# Redesigning a minibinder for molybdenum cofactor guanylyltransferase

The target is molybdenum cofactor guanylyltransferase from Bdellovibrio.

Target sequence: MDKVKALVLAGGKSSRMGRDKALLYYRGQRLIDVMVDLLESLVGDGSRVLVSGNVAGYLCVPDEHPEQGPLEGLRCALQEIENGEVLLVTPVDMPLLTKTCLEELLRDACVMKDFIRFSDSELPCVFAVSAKLREVLCGVSSLQKSQRSFRHLFLQLEGESRTCSDPKALWNTNTPEEWEEVLNESKIGQ

Starting binder: MEGLTREEAREKLIARGRELAEKYKTPEQQAAFDPEKTVDELLDEADEEGEAYEWAEYQLIYIVAQ

Here is the predicted structure of the unmutated complex.
Amino acid sequence: MDKVKALVLAGGKSSRMGRDKALLYYRGQRLIDVMVDLLESLVGDGSRVLVSGNVAGYLCVPDEHPEQGPLEGLRCALQEIENGEVLLVTPVDMPLLTKTCLEELLRDACVMKDFIRFSDSELPCVFAVSAKLREVLCGVSSLQKSQRSFRHLFLQLEGESRTCSDPKALWNTNTPEEWEEVLNESKIGQ
Amino acid sequence: MEGLTREEAREKLIARGRELAEKYKTPEQQAAFDPEKTVDELLDEADEEGEAYEWAEYQLIYIVAQ
């Protein structure tokens, strides 16, 4: 794990919530705090967890070009990461995500090509940080805004998709209805 | 919630809070729940922090459905 860093995409724009989904509460903690705590438990050191966005108290990497989407956040974060390192990227809006689920992605990181992701979701994803990743990301980031997506990034890379053993861990909260559903699921698990 | 004035958002959120309370709270909890006060506090916080009023809806759901 000495070569693993984590990135939380907390500045991603949502048409329904804007950029501040990270500040929603879940079980008495902010979503960003829940996700950072999870990632610290996985990578062993808070200095290895970066936040794309502006959240006080964390190692934040602000976007150089605001409002350009989550790939801009990844591009800027990669400036803080060296080739040969492994980068685990998570969204902030998956409060049901678990250490076990993320360990499924990390298990083969030492032998992966460019990335490992789950087949049902673009994120979380593990990247091999390399000159290739930087070049491809730069190219995708220069495309029309509708094409600046993790899906298009993955099409330019070589990687693996896996089935998540716990598909509920990948539920996100893009609407109030999805948020309500996630909260009901967490009450059952209590 | 996009594009709503505070007063329009307030009206919708109070109605939403009553609906959520009926769904998730016991009668005793419903009697203790003040949706107008809760919504006013959330909208005040949203305005103070520069948040969209949709954020207040997410927090309302968290408070009531928790």
């Amino acid at each position: 794990m000495d070569k693993v860093k984590a990135l939380v995409l907390a500045g991603g724009k949502s048409s329904r919530m804007g950029r501040d989904k990270a500040l929603l509460y879940y079980r008495g903690q902010r979503l960003i705090d829940v996700m950072v705590d999870l990632l610290e438990s996985l990578v062993g050191d808070g200095s290895r967890v970066l936040v794309s966005g502006n959240v006080a108290g964390y190692l934040c990497v602000p976007d150089e070009h605001p409002e350009q989407g989550p790939l801009e956040g990844l591009r800027c974060a990669l400036q803080e990461i060296e080739n040969g390192e492994v980068l685990l990227v998570t969204p902030v809006d998956m409060p049901l995500l678990t250490k076990t689920c993320l360990e499924e992605l990390l298990r083969d990181a030492c032998v992966m090509k460019d990335f490992i992701r789950f087949s049902d979701s673009e994120l979380p994803c593990v990247f091999a940080v390399s000159a290739k990743l930087r070049e491809v990301l730069c190219g995708v980031s220069s495309l029309q805004k509708s094409q600046r997506s993790f899906r298009h990034l993955f099409l330019q890379l070589e990687g693996e998709s896996r089935t998540c053993s716990d598909p509920k861990a990948l539920w996100n909260t893009n609407t109030p209805e999805e948020w309500e559903e996630v909260l009901n699921e967490s009450k059952i698990g209590q | 919630m996009e594009g709503l004035t505070r007063e329009e958002a307030r009206e919708k959120l109070i109605a939403r809070g009553r609906e959520l309370a009926e769904k998730y709270k016991t009668p005793e909890q419903q009697a203790a729940f003040d949706p107008e006060k809760t919504v006013d506090e959330l909208l005040d916080e949203a305005d103070e922090e520069g948040e969209a009023y949709e954020w207040a809806e997410y927090q309302l759901i968290y408070i009531v459905a928790q």

All structures here are modeled, and the binding effects estimated from them have not been tested experimentally.

## 1. What does Y24L do in the binder's first helix?

Y24L is predicted to diminish binding sharply. The binder's Tyr24 hydrogen-bonds to and rests against the target's Glu180 and Asn184. Leucine's side chain cannot make those bonds, which may be why this design finds no reliable pose. The starting sequence remains the working design.

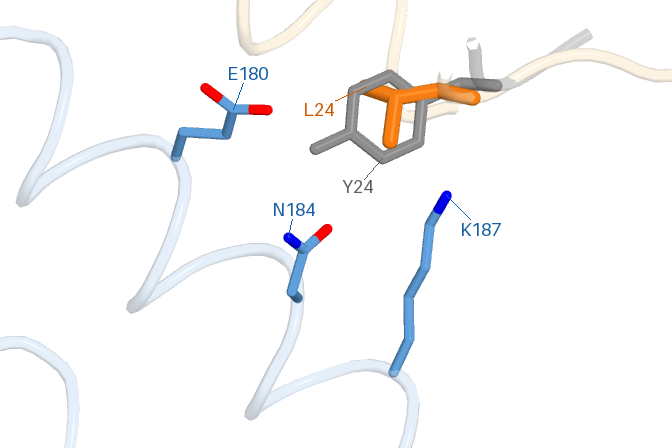
Y24L, with the old side chain in gray, the new one in orange, and target residues Glu180, Asn184 and Lys187 in blue. These views use one predicted model apiece and draw its polar contacts as dashes; the description keeps to bonds found in a majority of the models.

## 2. How does Y62D+Q66T fare?

Y62D+Q66T is predicted to be neutral and is not kept. In the binder's fourth helix, Tyr62 lies against the target's Tyr25, Tyr26, Trp179 and Leu183. Aspartate retains only Tyr26 but hydrogen-bonds to the backbone of target Arg27, a residue the binder's new Thr66 also touches. These gains may offset the losses.

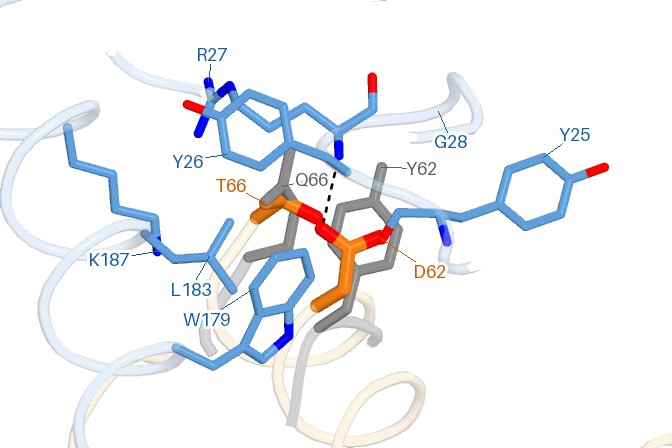
Y62D+Q66T near target residues Tyr25, Tyr26, Arg27, Trp179 and Leu183.

## 3. What happens with Y58L?

Y58L is predicted to be strongly deleterious, so tyrosine stays. The binder's Tyr58 nestles among the target's Met17, Leu24, Thr175, Pro176 and Trp179, and hydrogen-bonds to the backbone of Asn174 and Thr175. Leucine gives no convincing complex, probably because it lacks both the broad ring and the hydroxyl.

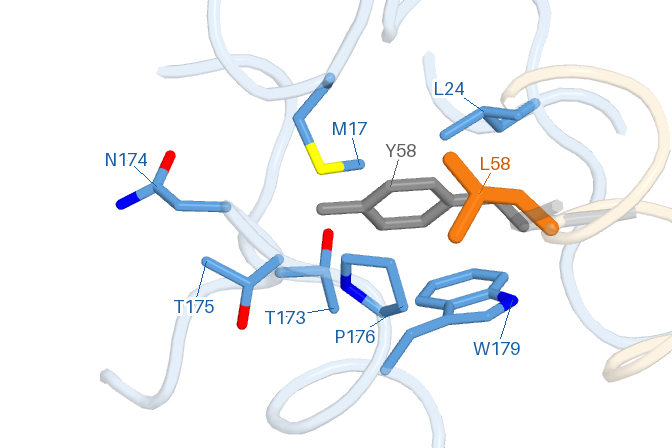
Y58L among target residues Leu24, Asn174, Thr175, Pro176 and Trp179.

## 4. What comes of Y24S+Y58F?

The pair is predicted to diminish binding greatly and is dropped. Phenylalanine keeps the ring at binder position 58 but lacks the hydroxyl that bonds to the target backbone, while serine removes the ring beside target Glu180 and Asn184. No dependable pose emerges, and either change could be responsible.

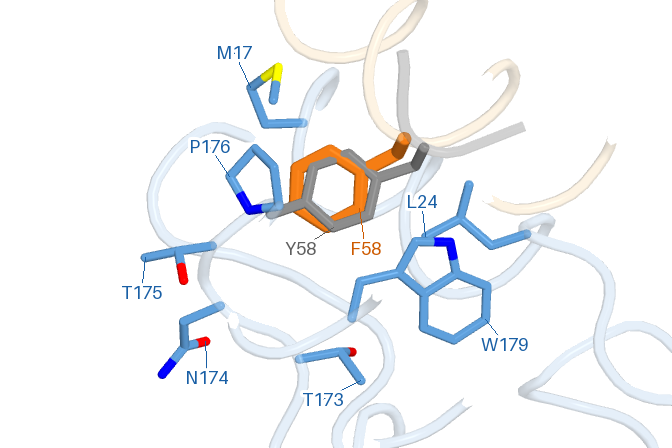
Y58F beside target residues Asn174, Thr175, Pro176 and Trp179.

## 5. How does Q59Y affect the interface?

Q59Y is predicted to be deleterious, leaving the working design as it is. The binder's Gln59 leans on target Leu24 and hydrogen-bonds to the backbone of Tyr25. With tyrosine the binder's placement becomes uncertain, perhaps because a rigid ring cannot reproduce the amide's bonding geometry.

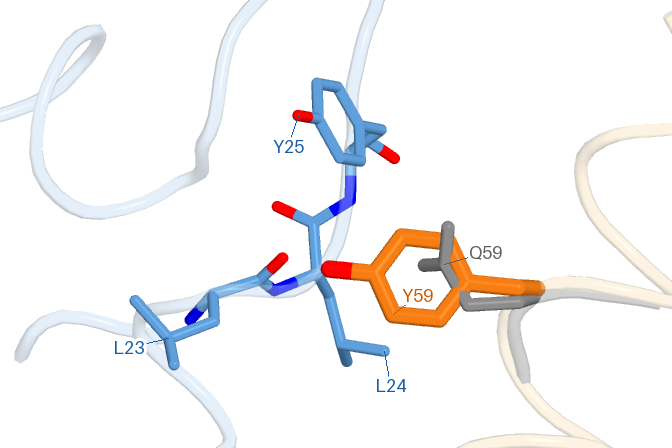
Q59Y laid onto the earlier design's pose, near target residues Leu23, Leu24 and Tyr25.

## 6. What is the effect of L20V+Q59E?

Together these changes are predicted to diminish binding, and neither is kept. The binder's Leu20 only grazes target Glu180. Glutamate at binder position 59 resembles glutamine in shape but cannot donate a hydrogen bond to the target backbone. That could explain the lack of a settled pose, although valine may contribute too.

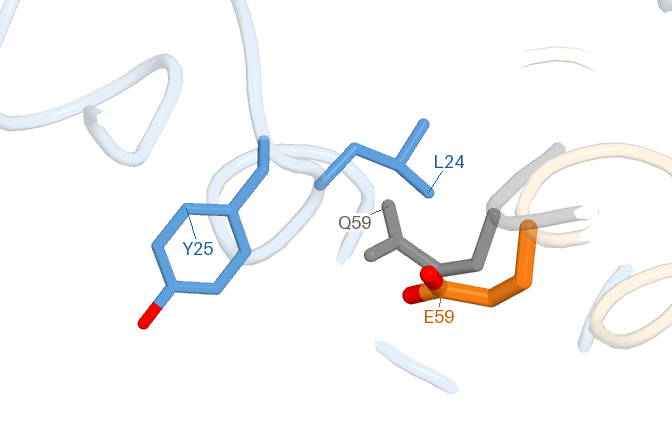
Q59E beside target residues Leu24 and Tyr25.

## 7. What does A65V do near the binder's end?

A65V is predicted to boost binding substantially and enters the working design. The binder's Ala65 offers only a backbone hydrogen bond to target Lys187. Valine keeps that bond and also presses against the target's Leu183 and Asn184, so its extra carbons probably cover surface that alanine leaves open.

Elsewhere, binder Leu20 now meets target Glu180, and binder Glu51 forms a salt bridge with target Arg19. Binder Glu54 loses its hydrogen bonds to the target backbone.

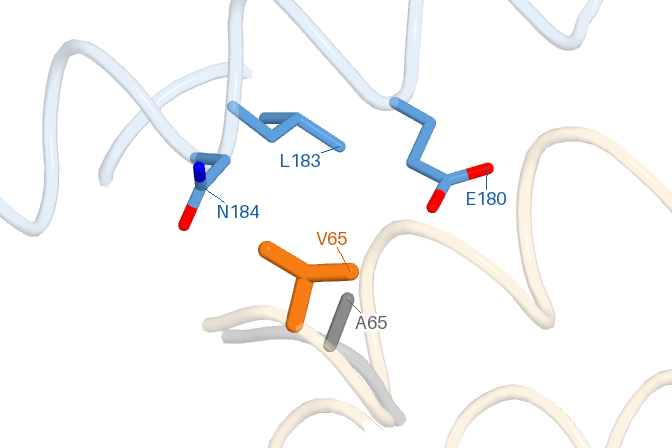
A65V beside target residues Glu180, Leu183 and Asn184.

## 8. How does E57Y compare?

E57Y is predicted to be deleterious and is left behind. Both glutamate and tyrosine sit against target Pro176, so the ring finds no new partner. Binder Tyr24 even gains a backbone hydrogen bond to target Lys187. The contacts do not explain the decline.

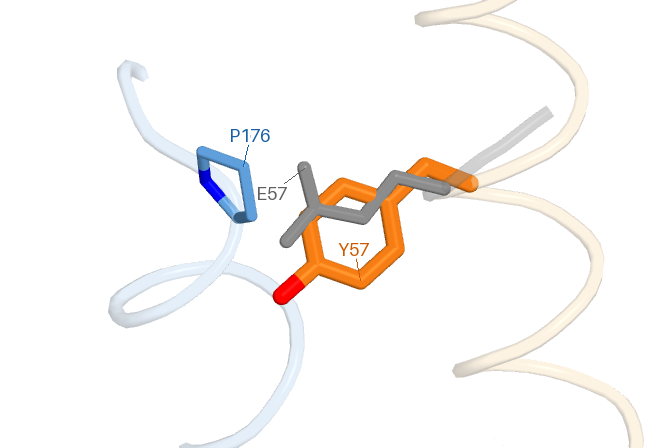
E57Y beside target residue Pro176.

## 9. What follows from Y58L+Y62P?

This combination is predicted to diminish binding severely and is discarded. It removes binder rings that cover the target's Leu24, Tyr25, Tyr26 and Trp179, and no reliable pose remains. Proline may distort the helix, but Y58L alone was already very costly in the starting design.

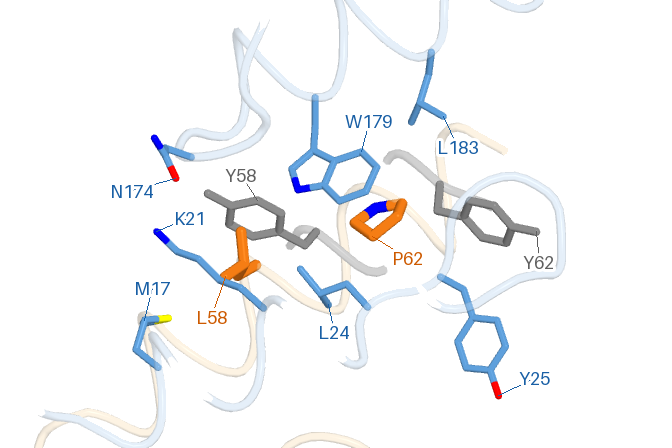
Y58L+Y62P near target residues Leu24, Tyr25, Trp179 and Leu183.

## 10. What does E51Q do in a binder loop?

E51Q is predicted to leave binding about the same, and the working design retains glutamate. Glutamine gives up the salt bridge and hydrogen bond to target Arg19 and settles against neighboring Asp20. This suggests that the salt bridge adds little, or that the new contact compensates.

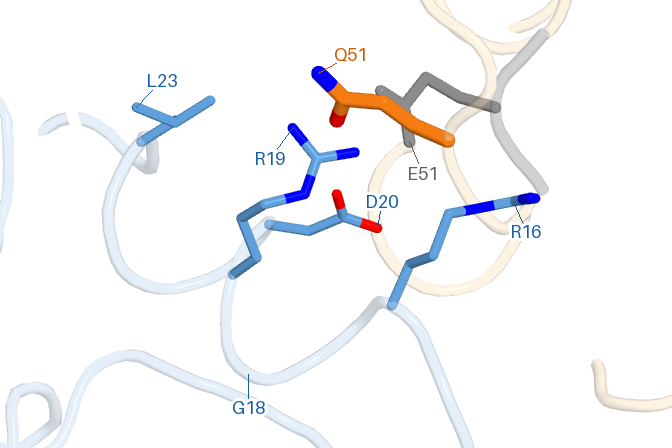
E51Q near target residues Arg19, Asp20 and Leu23.

## 11. How does Y58I turn out?

Y58I is predicted to be highly deleterious and is not adopted. Like leucine, isoleucine yields no trustworthy complex. Hydrophobicity alone seems insufficient to replace tyrosine's fit among the target's Leu24, Pro176 and Trp179.

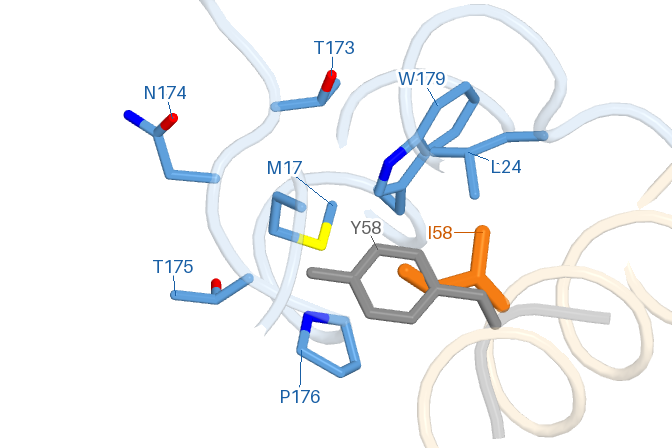
Y58I among target residues Met17, Leu24, Pro176 and Trp179.

## 12. What about Q59P+Q66I?

Q59P+Q66I is predicted to diminish binding steeply, so both glutamines stay. In the working design, binder Gln59 only brushes the target, while Gln66 hydrogen-bonds to target Ser186 and the backbone of Leu183. The new design has no clear pose. Proline could disrupt the fourth helix, and isoleucine cannot make those side-chain bonds, but their effects cannot be separated.

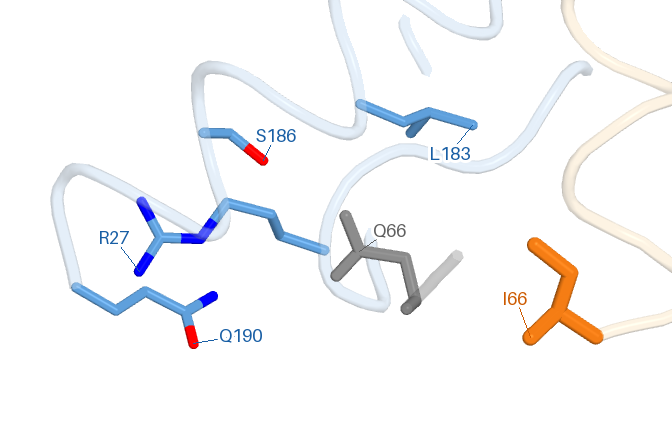
Q66I laid onto the earlier design's pose, near target residues Arg27, Leu183, Ser186 and Gln190.

## 13. What happens with Y24H?

Y24H is predicted to be neutral and is not carried forward. Histidine preserves tyrosine's hydrogen bond to target Glu180 and its packing against Glu180 and Asn184. Given the earlier leucine result, this position appears to suit a flat ring that can hydrogen-bond.

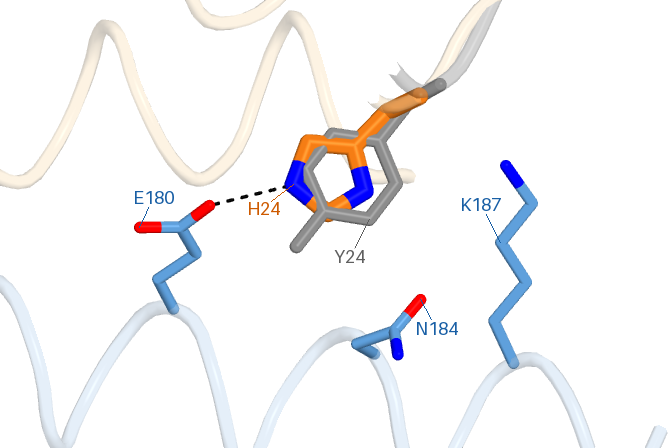
Y24H beside target residues Glu180, Asn184 and Lys187.

## 14. How does E48R+E51L fare?

E48R+E51L is predicted to be strongly beneficial, and both changes join A65V in the working design. Binder position 48 makes no lasting target contact before or after, while Leu51 trades glutamate's interactions with target Arg19 for packing against Asp20. Nearby, the backbone of binder Ala52 gains a hydrogen bond to Asp20, and binder Trp55 now rests on target Leu24 and bonds to the backbone of Leu23.

The loop may be seating more snugly, and removing negative charge could ease its approach to the acidic Asp20. Neither change is tried alone, so the credit belongs to the pair.

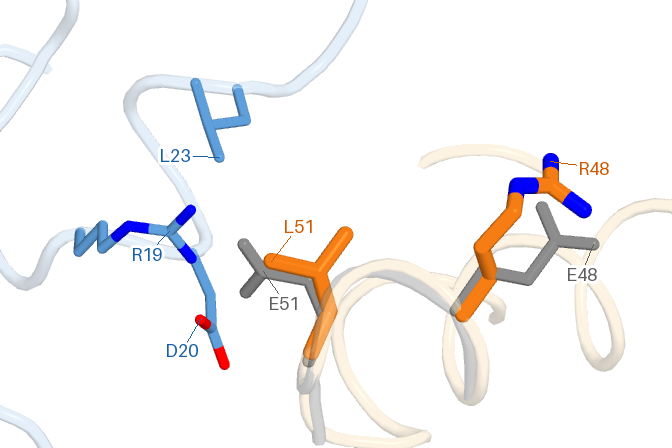
E48R+E51L with the old binder laid onto the new pose, near target residues Arg19, Asp20 and Leu23.

## 15. What is the effect of Y62L?

Y62L is predicted to make little difference to binding, and tyrosine is retained. Leucine loses the hydrogen bond to the backbone of target Arg27 but still covers Tyr26, Trp179 and Leu183, and adds Tyr25. Other contacts are gained and lost across the interface. A ring appears dispensable here.

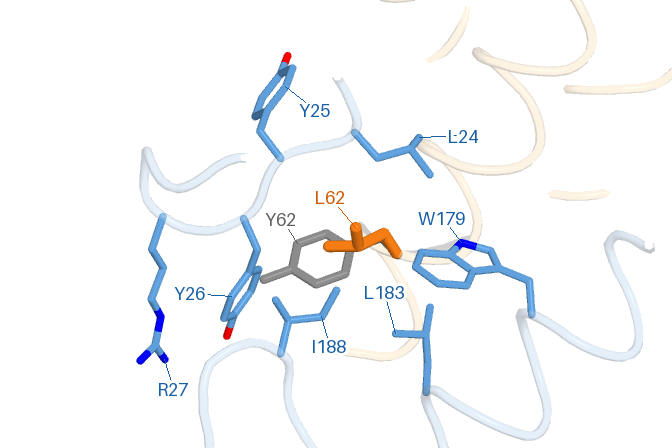
Y62L among target residues Tyr25, Tyr26, Trp179 and Leu183.

## 16. What comes of K37R+L51Y?

K37R+L51Y is predicted to diminish binding and is set aside. Neither side chain at binder position 37 steadily touches the target. Tyr51 lies against target Leu23 instead of Asp20, and binder Trp55 loses its hydrogen bond to Leu23. The larger ring may unsettle this region, though an effect of K37R cannot be excluded.

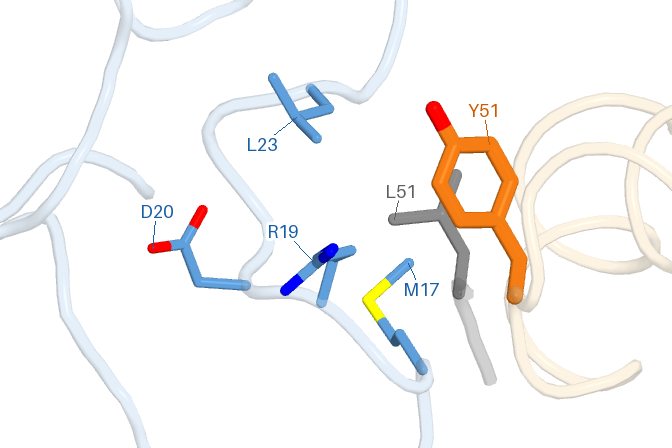
L51Y near target residues Met17, Arg19, Asp20 and Leu23.

## What does this target want from a binder?

The best design overall carries E48R+E51L+A65V and is predicted to bind far better than the starting one.

Final binder: MEGLTREEAREKLIARGRELAEKYKTPEQQAAFDPEKTVDELLDEADREGLAYEWAEYQLIYIVVQ

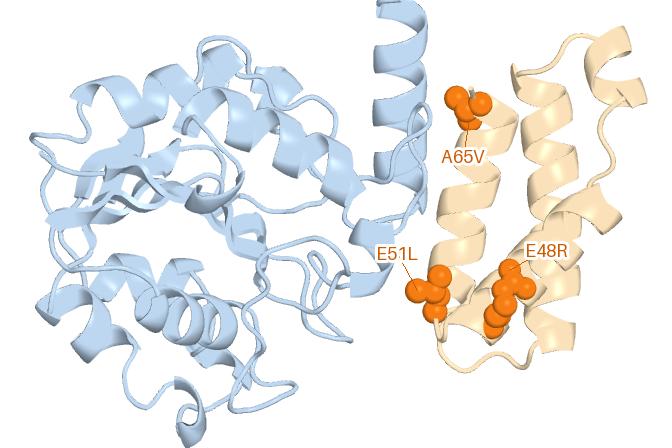
The final complex, with the target in pale blue, the binder in pale orange and the side chains of E48R+E51L+A65V as orange spheres.

The predictions favor an interface built on the binder's fourth helix. Tyr58 appears central, placing its ring among the target's Leu24, Pro176 and Trp179 while bonding to the backbone of Asn174 and Thr175. Binder Trp55 and Gln59 also combine packing with hydrogen bonds to the target backbone, and Ile61 adds nonpolar contact. Position 65 favors valine over alanine against target Leu183 and Asn184, whereas position 62 accepts either tyrosine or leucine.

On the binder's first helix, the models favor tyrosine or histidine at position 24, facing target Glu180, which also forms salt bridges with binder Arg16 and Lys23. Near target Asp20, they favor leucine at binder position 51, accompanied by arginine at 48.

The predictions argue against aliphatic replacements for the binder's Tyr24 and Tyr58, and against tyrosine at 57 or 59. Tyrosine at 51, glutamate at 59 and proline within the fourth helix also look unfavorable, though each appears only alongside another change.